User: The target is an ArsR/SmtB family metalloregulator from Paracoccaceae: MDRRFDSDLAVNFLKASGHPGRLTILRYLSTGEKSVGMLETLMETRQAAVSQQLARLRQEGLVTFRRDGKTIYYRLSDNRVAHFVDVLQDVFRD

The starting antibody Fv is: VH: EVQLQQSGTVLARPGTSVKMSCKASGYSLYSLKVHWVKQRPGQGLEWIGSIYLYSQMTNYKQKFKGKAKLTAVTSASTAYMEVNSLTNEDSAVYYCTRPEGGELFDYWGQGTLVTVSA VL: DIQMTQTTSSLSASLGDRVTIGCRASQDKGLDVNWYQQKPDGAVRLLIYYAKFLYSGVPSRFSGSGSGTHFSLTISNLEQEDIGTYFCHQSKNRTNTFGSGTKLEIK

Folding the sequences together gives this model.
């Protein structure tokens, strides 16, 4: 596929992911959509802290959500973000 | 929704090679990687390795380095696995799986049966 | 090497029963354990991910529990379609190890 480099998306990813909590959220979302409650469980942290980091990721265009009844599910907004996060984990594995 | 179609049964002789295919259709937001899993008769599942369809970057379980070779044709959405120097220990069903994201194997091919006999 | 042990290789139960299948990891896996069902025809599907979350489209009679080194899959109100072999799978740190499987039969 012949696509040019999207430097704006890459810069936004780097800016937003330079925080341990936000990087961890991106890593969990790389395995599929998750609710705030699921992320609280996986990260062992409070809902307010998870929601704050999700809001920042949403502002940077890295996550989006859908509503299913009373539950809100977050997911990565772009294939390229998901792919990079997956590759990042393979590069820095022990 | 991702669907994975694998190539058919192979009967092979010891010392030869076999190349099998896994054609993916459908897109998943998070699934850009195909994994391969071995299952010998009456036994459990054993991970072999993975390949990214677009970058063609590979990872192998150490045991399978040099034994299995993973390749892909990106435009055809097809991953391949070649197993060389076949022995009876290579007789197995080989599955491909393309997780929607990460290492959660939620889409599986039907498997390719390889039988190695003299 | 990381081992995933399912000590029960086969299990026989009646329709409507509640069955529990165990899995033990040789090292702490946190919540990075998943459960798969392999039907008699060989088809494999994901049931439970991150130890306790139900995968989309899987009946709610399936549930998972545990963390660290001990994990279990529970099937309540067993149905005929639940015949198959159940595997646990650890995926921590981009590694992959499957348990040996537990074959479930309906008597």
């Amino acid at each position: 596929m012949d696509r040019r480099f999207d430097s704006d998306l890459a810069v936004n990813f780097l800016k937003a992911s330079g925080h341990p909590g936000r990087l961890t959220i991106l890593r969990y979302l790389s395995t599929g959509e998750k609710s705030v409650g699921m992320l609280e469980t996986l990260m062992e942290t409070r809902q307010a802290a998870v929601s704050q980091q999700l809001a920042r990721l949403r502002q940077e265009g890295l996550v989006t959500f859908r509503r299913d009844g009373k539950t809100i599910y977050y997911r990565l907004s772009d294939n390229r973000v998901a792919h990079f996060v997956d590759v990042l984990q393979d590069v820095f594995r022990d | 929704e991702v669907q994975l179609q694998q190539s058919g049964t192979v009967l092979a002789r010891p010392g030869t090679s076999v190349k099998m295919s896994c054609k993916a259709s459908g897109y998943s937001l998070y699934s850009l990687k195909v994994h391969w899993v071995k299952q010998r008769p009456g036994q459990g599942l054993e991970w072999i390795g993975s390949i990214y369809l677009y970058s063609q970057m590979t990872n192998y379980k150490q045991k399978f380095k040099g034994k299995a070779k993973l390749t892909a044709v990106t435009s055809a959405s097809t991953a391949y696995m070649e197993v060389n120097s076949l022995t009876n220990e290579d007789s197995a069903v080989y599955y491909c799986t393309r997780p929607e994201g990460g290492e959660l194997f939620d889409y599986w091919g039907q498997g390719t049966l390889v039988t190695v006999s003299a | 090497d990381i081992q995933m042990t399912q000590t029960t290789s086969s299990l026989s139960a009646s329709l409507g029963d509640r069955v529990t299948i165990g899995c033990r990891a040789s090292q702490d896996k946190g919540l990075d354990v998943n459960w798969y069902q392999q039907k008699p025809d060989g088809a494999v599907r994901l049931l439970i991910y991150y130890a306790k979350f139900l995968y989309s489209g899987v009946p709610s009679r399936f549930s998972g529990s545990g963390s660290g080194t001990h994990f279990s899959l529970t099937i309540s109100n067993l149905e005929q379609e639940d015949i198959g072999t159940y595997f646990c799978h650890q995926s921590k740190n981009r590694t992959n190890t499957f348990g040996s499987g537990t074959k479930l039969e309906i008597k």

Where do they meet?

Model: All structures and outcomes here are computed predictions, with no binding measurements behind them. HC and LC mark the antibody's heavy and light chains, each numbered sequentially; residues without a chain label are the target's.

On one side of the site, HC Lys33 and LC Arg94 form salt bridges with Asp86 and Asp90, and HC Tyr52 hydrogen-bonds to both. On the other, LC Tyr50, LC Phe53 and HC Leu104 cover a patch including Tyr28, Thr31, Met38 and Leu42.

User: What does HC Tyr54Val + LC Leu31Phe do?

Model: HC Tyr54 has no consistent partner, and LC Leu31 grazes Thr41 and Leu42. The variant scores above the start and becomes the current lead. The valine meets Met1, the phenylalanine rests on Leu42 and Glu44, LC Lys52 reaches Thr41, and LC Asp32 gains a salt bridge to Arg27. Fuller packing may help, though neither substitution is isolated.

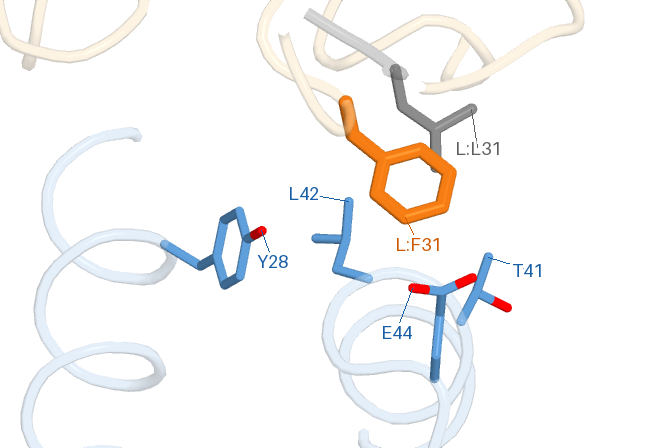
LC Leu31Phe near Leu42 and Glu44, with the old side chain gray, the new one orange and target residues blue. These views use one predicted model apiece and draw its polar contacts as dashes; the discussion ignores those that don't recur across predictions.

User: And HC Lys33Gln?

Model: This CDR-H1 lysine pairs with Asp86 and Asp90. Glutamine scores far below the current lead, with no reliable placement on the target. The acidic pair probably needs a positive charge here.

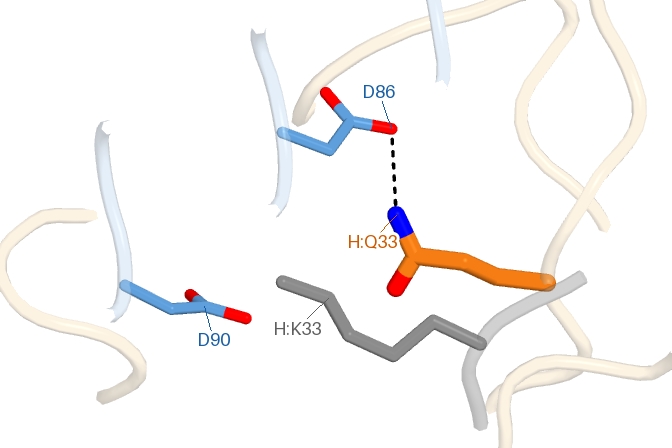
HC Lys33Gln beside Asp86 and Asp90.

User: What about HC Gly102Arg + LC Asp32Gly + LC Tyr49Asp?

Model: HC Gly102 skims Ser30, Thr31 and Asp86, LC Asp32 pairs with Arg27, and framework residue LC Tyr49 brushes Lys34 and Met38. The combination scores far below the current lead, and its pose is uncertain. Removing Arg27's partner while adding a positive charge nearby is one plausible cause.

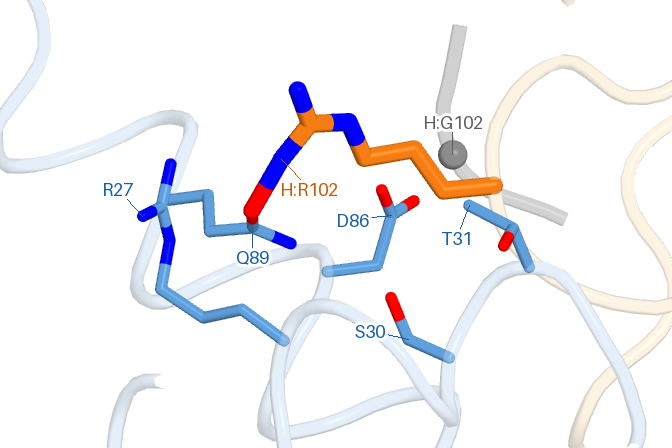
HC Gly102Arg with Arg27, Ser30, Thr31 and Asp86.

User: How does LC Tyr49Arg + LC Tyr50Phe fare?

Model: LC Tyr49 lies lightly against Lys34 and Met38; LC Tyr50 contacts Tyr28, Lys34 and Leu42 and hydrogen-bonds to Thr31. This pair scores below the current lead. Phenylalanine keeps the packing but lacks the hydroxyl for that bond, while arginine only grazes Glu33 and Met38. Either change could be responsible.

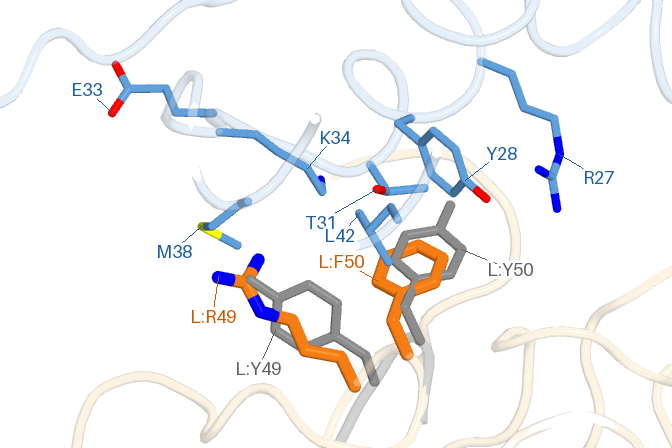
LC Tyr49Arg + LC Tyr50Phe among Tyr28, Thr31, Glu33, Lys34 and Met38.

User: HC Leu104Phe + LC Phe53Asp?

Model: HC Leu104, in CDR-H3, sits on Thr31, and LC Phe53 covers Met38, Thr41 and Leu42. The variant scores far below the current lead and has no dependable pose. Burying aspartate against a largely nonpolar patch is probably costly, and the new ring may crowd Thr31.

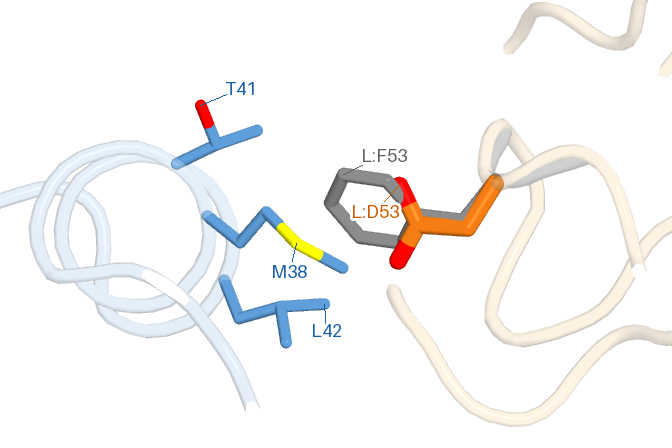
LC Phe53Asp, overlaid on the earlier design's pose, with Met38, Thr41 and Leu42.

User: What happens with HC Tyr30Phe + HC Gly101Thr + HC Leu104Ile?

Model: HC Tyr30 has no stable contact in the current lead, HC Gly101 skims Ser30 and Thr31, and HC Leu104 meets Thr31. Together the substitutions score far below it, leaving no trustworthy contacts to interpret. Replacing glycine might distort CDR-H3, but the three effects are entangled.

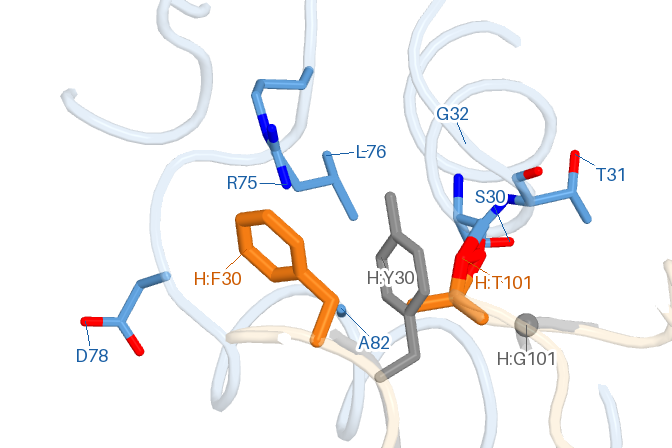
HC Tyr30Phe + HC Gly101Thr with Ser30, Thr31, Leu76 and Ala82.

User: And LC Lys52Leu?

Model: This CDR-L2 lysine lies against Thr41. Leucine scores above the current lead and is carried forward. It only brushes Thr41, and LC Phe53 loses its contact with that residue, so the contacts do not explain the gain.

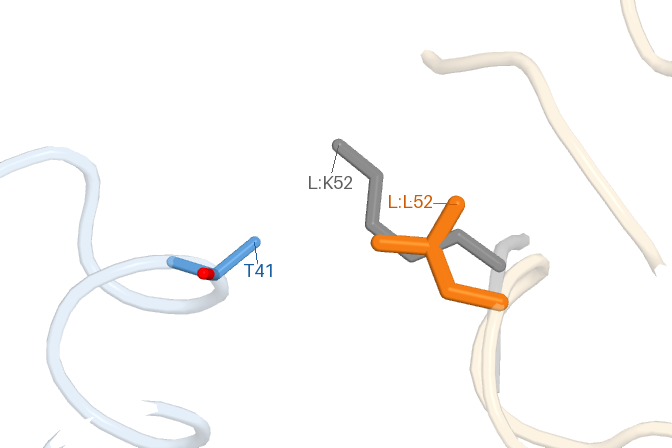
LC Lys52Leu beside Thr41.

User: What does HC Leu104Ile do alone?

Model: The leucine rests on Thr31. Isoleucine scores about level with the current lead and is not adopted. It keeps that contact, suggesting that either aliphatic shape fits and that the earlier triple suffered from its other substitutions.

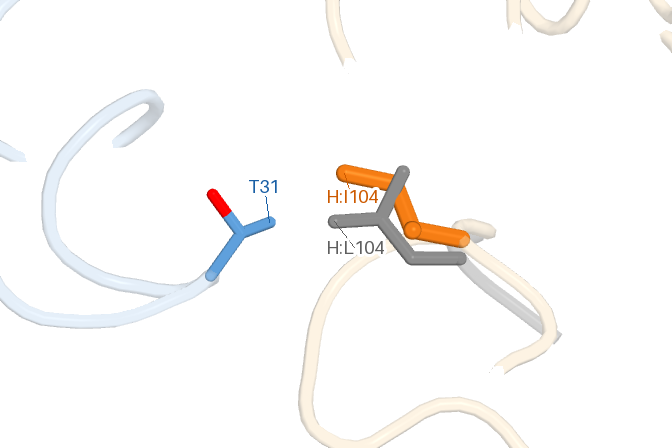
HC Leu104Ile beside Thr31.

User: HC Gly102Asp?

Model: The glycine lightly touches Ser30, Thr31 and Asp86. The result is roughly a tie, so the current lead stays. Aspartate forms a salt bridge with Arg27, while LC Tyr50 loses its hydrogen bond to Thr31; the two effects may cancel.

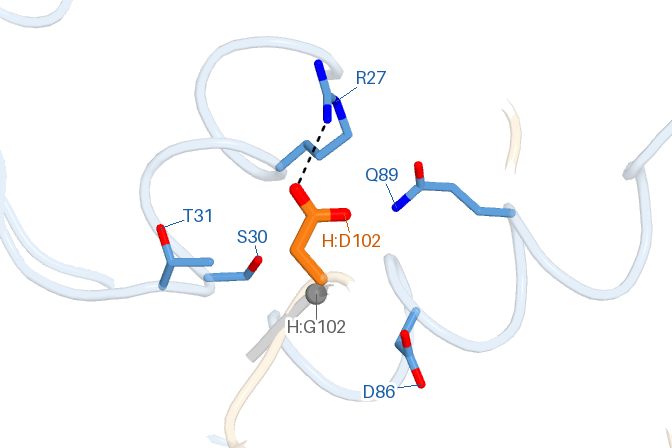
HC Gly102Asp with Arg27, Ser30, Thr31 and Asp86.

User: How about HC Leu104Gln?

Model: Leucine offers Thr31 a nonpolar surface. With glutamine, the design scores far below the current lead. The amide hydrogen-bonds to the Thr31 backbone, but the packing there and LC Tyr50's hydrogen bond disappear. A polar contact seems a poor replacement for hydrophobic cover here.

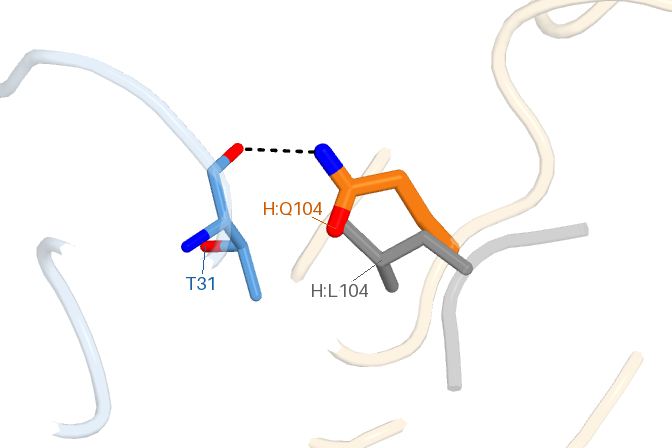
HC Leu104Gln beside Thr31.

User: What comes of HC Tyr52Arg + LC Phe53Val?

Model: HC Tyr52, in CDR-H2, lies on His83 and Val87 and hydrogen-bonds to Asp86 and Asp90; LC Phe53 covers Met38 and Leu42. The variant scores far below the current lead. Arginine bridges both aspartates but gives up the ring's packing, valine reaches only Met38, and LC Tyr50's bond to Thr31 goes. The lost packing may outweigh the new charge pairs.

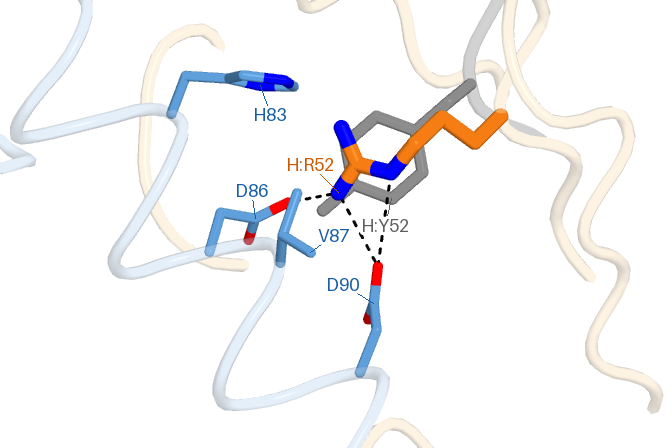
HC Tyr52Arg with His83, Asp86, Val87 and Asp90.

User: And LC Phe31Asn + LC Tyr50Arg?

Model: LC Phe31 contacts Leu42 and Glu44, while LC Tyr50 sits among Tyr28, Thr31, Lys34 and Leu42. Replacing both scores far below the current lead, with no convincing pose. Stripping two rings from Leu42 probably hurts, and Lys34 may repel the arginine.

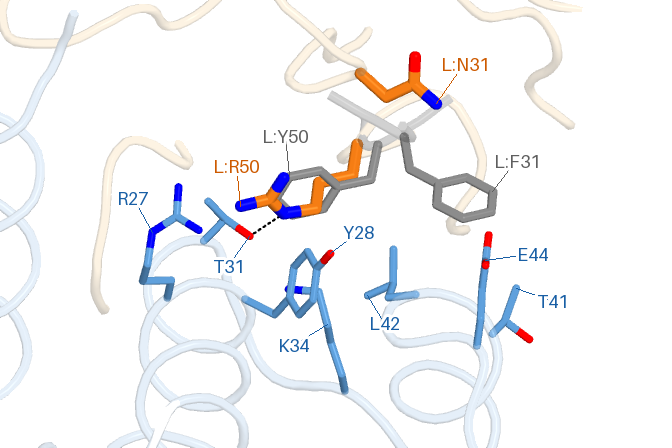
LC Phe31Asn + LC Tyr50Arg with Tyr28, Lys34, Leu42 and Glu44.

User: HC Ser31Thr + HC Gly101Pro + LC Tyr49Trp?

Model: HC Ser31 meets His83, HC Gly101 grazes Ser30 and Thr31, and LC Tyr49 grazes Lys34 and Met38. This set scores far below the current lead. Threonine shifts to Asn79, proline meets Ser30, and tryptophan covers Thr31, Lys34 and Met38. However, LC Asp32 loses Arg27 and HC Asn59 loses Arg93, so added bulk or a stiffer loop may displace more useful contacts.

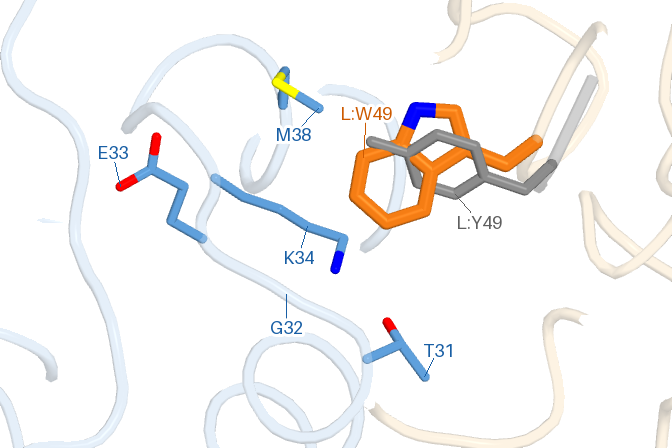
LC Tyr49Trp with Thr31, Lys34 and Met38.

User: What about HC Leu104Phe + LC Phe31Ile?

Model: HC Leu104 touches Thr31, and LC Phe31 touches Leu42 and Glu44. The pair scores far below the current lead and cannot be placed reliably. A ring may again be too large at HC 104, although losing the LC ring could also matter.

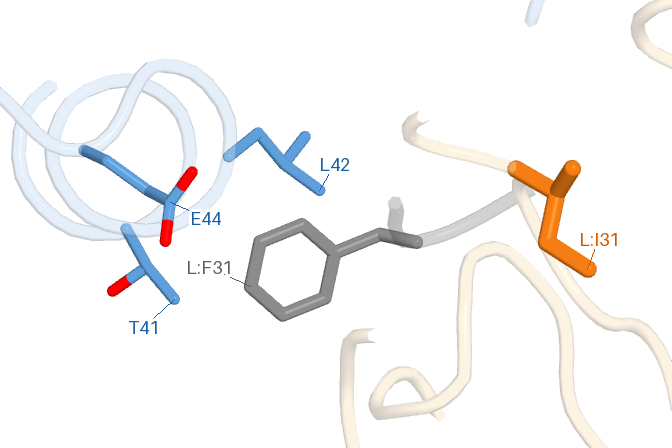
LC Phe31Ile, overlaid on the earlier design's pose, with Thr41, Leu42 and Glu44.

User: How does LC Asp32Ser do?

Model: This CDR-L1 aspartate forms the salt bridge with Arg27. Serine scores far below the current lead, and the pose becomes uncertain. As the only change, it suggests that the charge pair helps anchor the antibody.

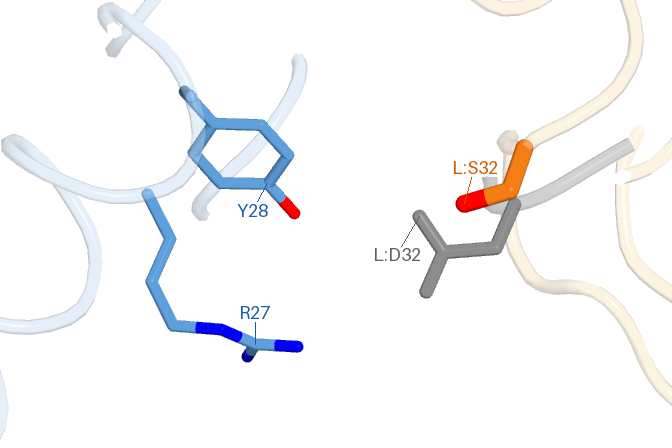
LC Asp32Ser near Arg27 and Tyr28.

User: And HC Tyr30Leu + HC Tyr52Arg + LC Asp32Glu?

Model: HC Tyr30 now touches His83, HC Tyr52 engages His83, Asp86, Val87 and Asp90, and LC Asp32 pairs with Arg27. The variant scores about even with the current lead, which stays. Leucine contacts His83 and adds a hydrogen bond through its own backbone, arginine bridges both aspartates while touching Val87, and glutamate holds Arg27. Either acid therefore seems workable at LC 32. Arginine is tolerated at HC 52 here, casting suspicion on LC Phe53Val in the earlier pair.

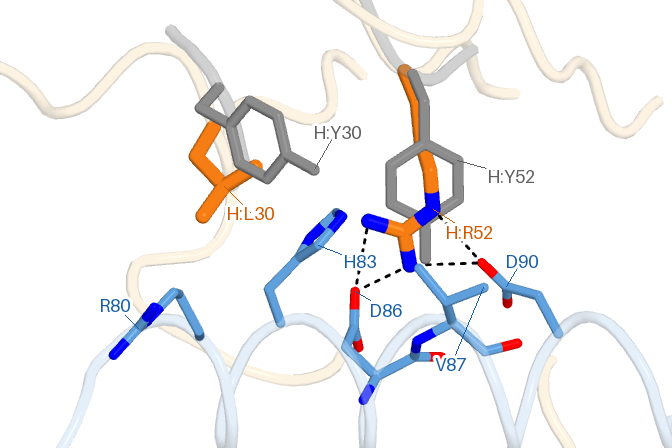
HC Tyr30Leu + HC Tyr52Arg with His83, Asp86, Val87 and Asp90.

User: HC Leu104Tyr + LC Arg94Asp?

Model: HC Leu104 rests on Thr31; LC Arg94, in CDR-L3, bridges Asp86 and Asp90 and lies against Gln89 and Arg93. The result scores far below the current lead, without a credible pose. The target's aspartates probably repel the new acid, and tyrosine may crowd Thr31.

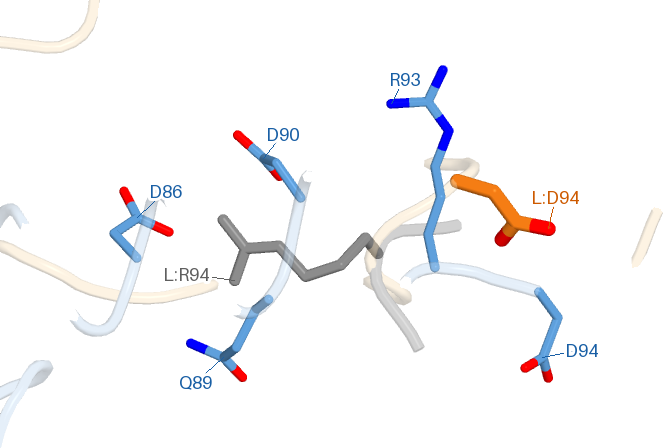
LC Arg94Asp with Asp86, Gln89, Asp90 and Arg93.

User: What does HC Tyr27Arg + HC Ser55Asn + HC Leu104Ile do?

Model: HC Tyr27 and HC Ser55 lack consistent partners, and HC Leu104 sits on Thr31. This variant scores above the current lead and replaces it. Arginine grazes Asn79, asparagine grazes His83, and isoleucine keeps Thr31. Elsewhere, HC Leu29 gains Gly32 and Arg75, and HC Tyr30 hydrogen-bonds to the backbone of target Leu29, while HC Lys33 loses Asp90, HC Ser31 loses His83 and HC Asn59 loses its bond to Arg93. CDR-H1 may be seated better, but no single substitution can take the credit.

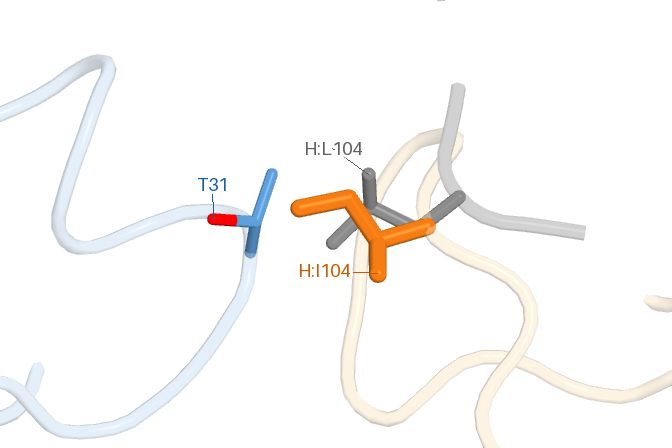
HC Leu104Ile next to Thr31.

User: Which design is best overall?

Model: That latest variant, which scores far above the start and has a confidently predicted interface. It carries HC Tyr27Arg + HC Tyr54Val + HC Ser55Asn + HC Leu104Ile + LC Leu31Phe + LC Lys52Leu.

Its sequence is: VH: EVQLQQSGTVLARPGTSVKMSCKASGRSLYSLKVHWVKQRPGQGLEWIGSIYLVNQMTNYKQKFKGKAKLTAVTSASTAYMEVNSLTNEDSAVYYCTRPEGGEIFDYWGQGTLVTVSA VL: DIQMTQTTSSLSASLGDRVTIGCRASQDKGFDVNWYQQKPDGAVRLLIYYALFLYSGVPSRFSGSGSGTHFSLTISNLEQEDIGTYFCHQSKNRTNTFGSGTKLEIK

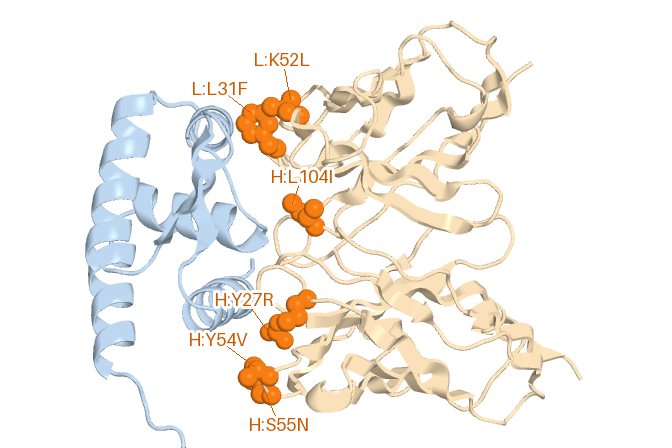
The whole final complex, with the target pale blue, the binder pale orange and side chains that differ from the start as orange spheres.

User: So what does this target want from a binder?

Model: The predictions favor complementary charges: HC Lys33 and LC Arg94 facing the Asp86 and Asp90 patch, and an acid at LC 32 facing Arg27. Single substitutions give the clearest support for HC 33 and LC 32. HC 52 suits a large hydrogen-bond donor, tyrosine or, in one combination, arginine.

They also favor aromatic rings at LC 31, LC 50 and LC 53 around Leu42, with LC Tyr50's hydroxyl reaching Thr31, though that evidence comes from combined changes. HC 104 suits leucine or isoleucine against Thr31. In the final model, HC Leu29, HC Tyr30 and HC Leu32 extend the packing across Arg75, Leu76, Ala82 and His83.

The predictions argue against neutralizing or reversing the charged anchors, shrinking the LC rings, or placing glutamine at HC 104. Aromatics at HC 104 and replacements for HC Gly101 or LC Tyr49 also look risky, although they appear only alongside other substitutions.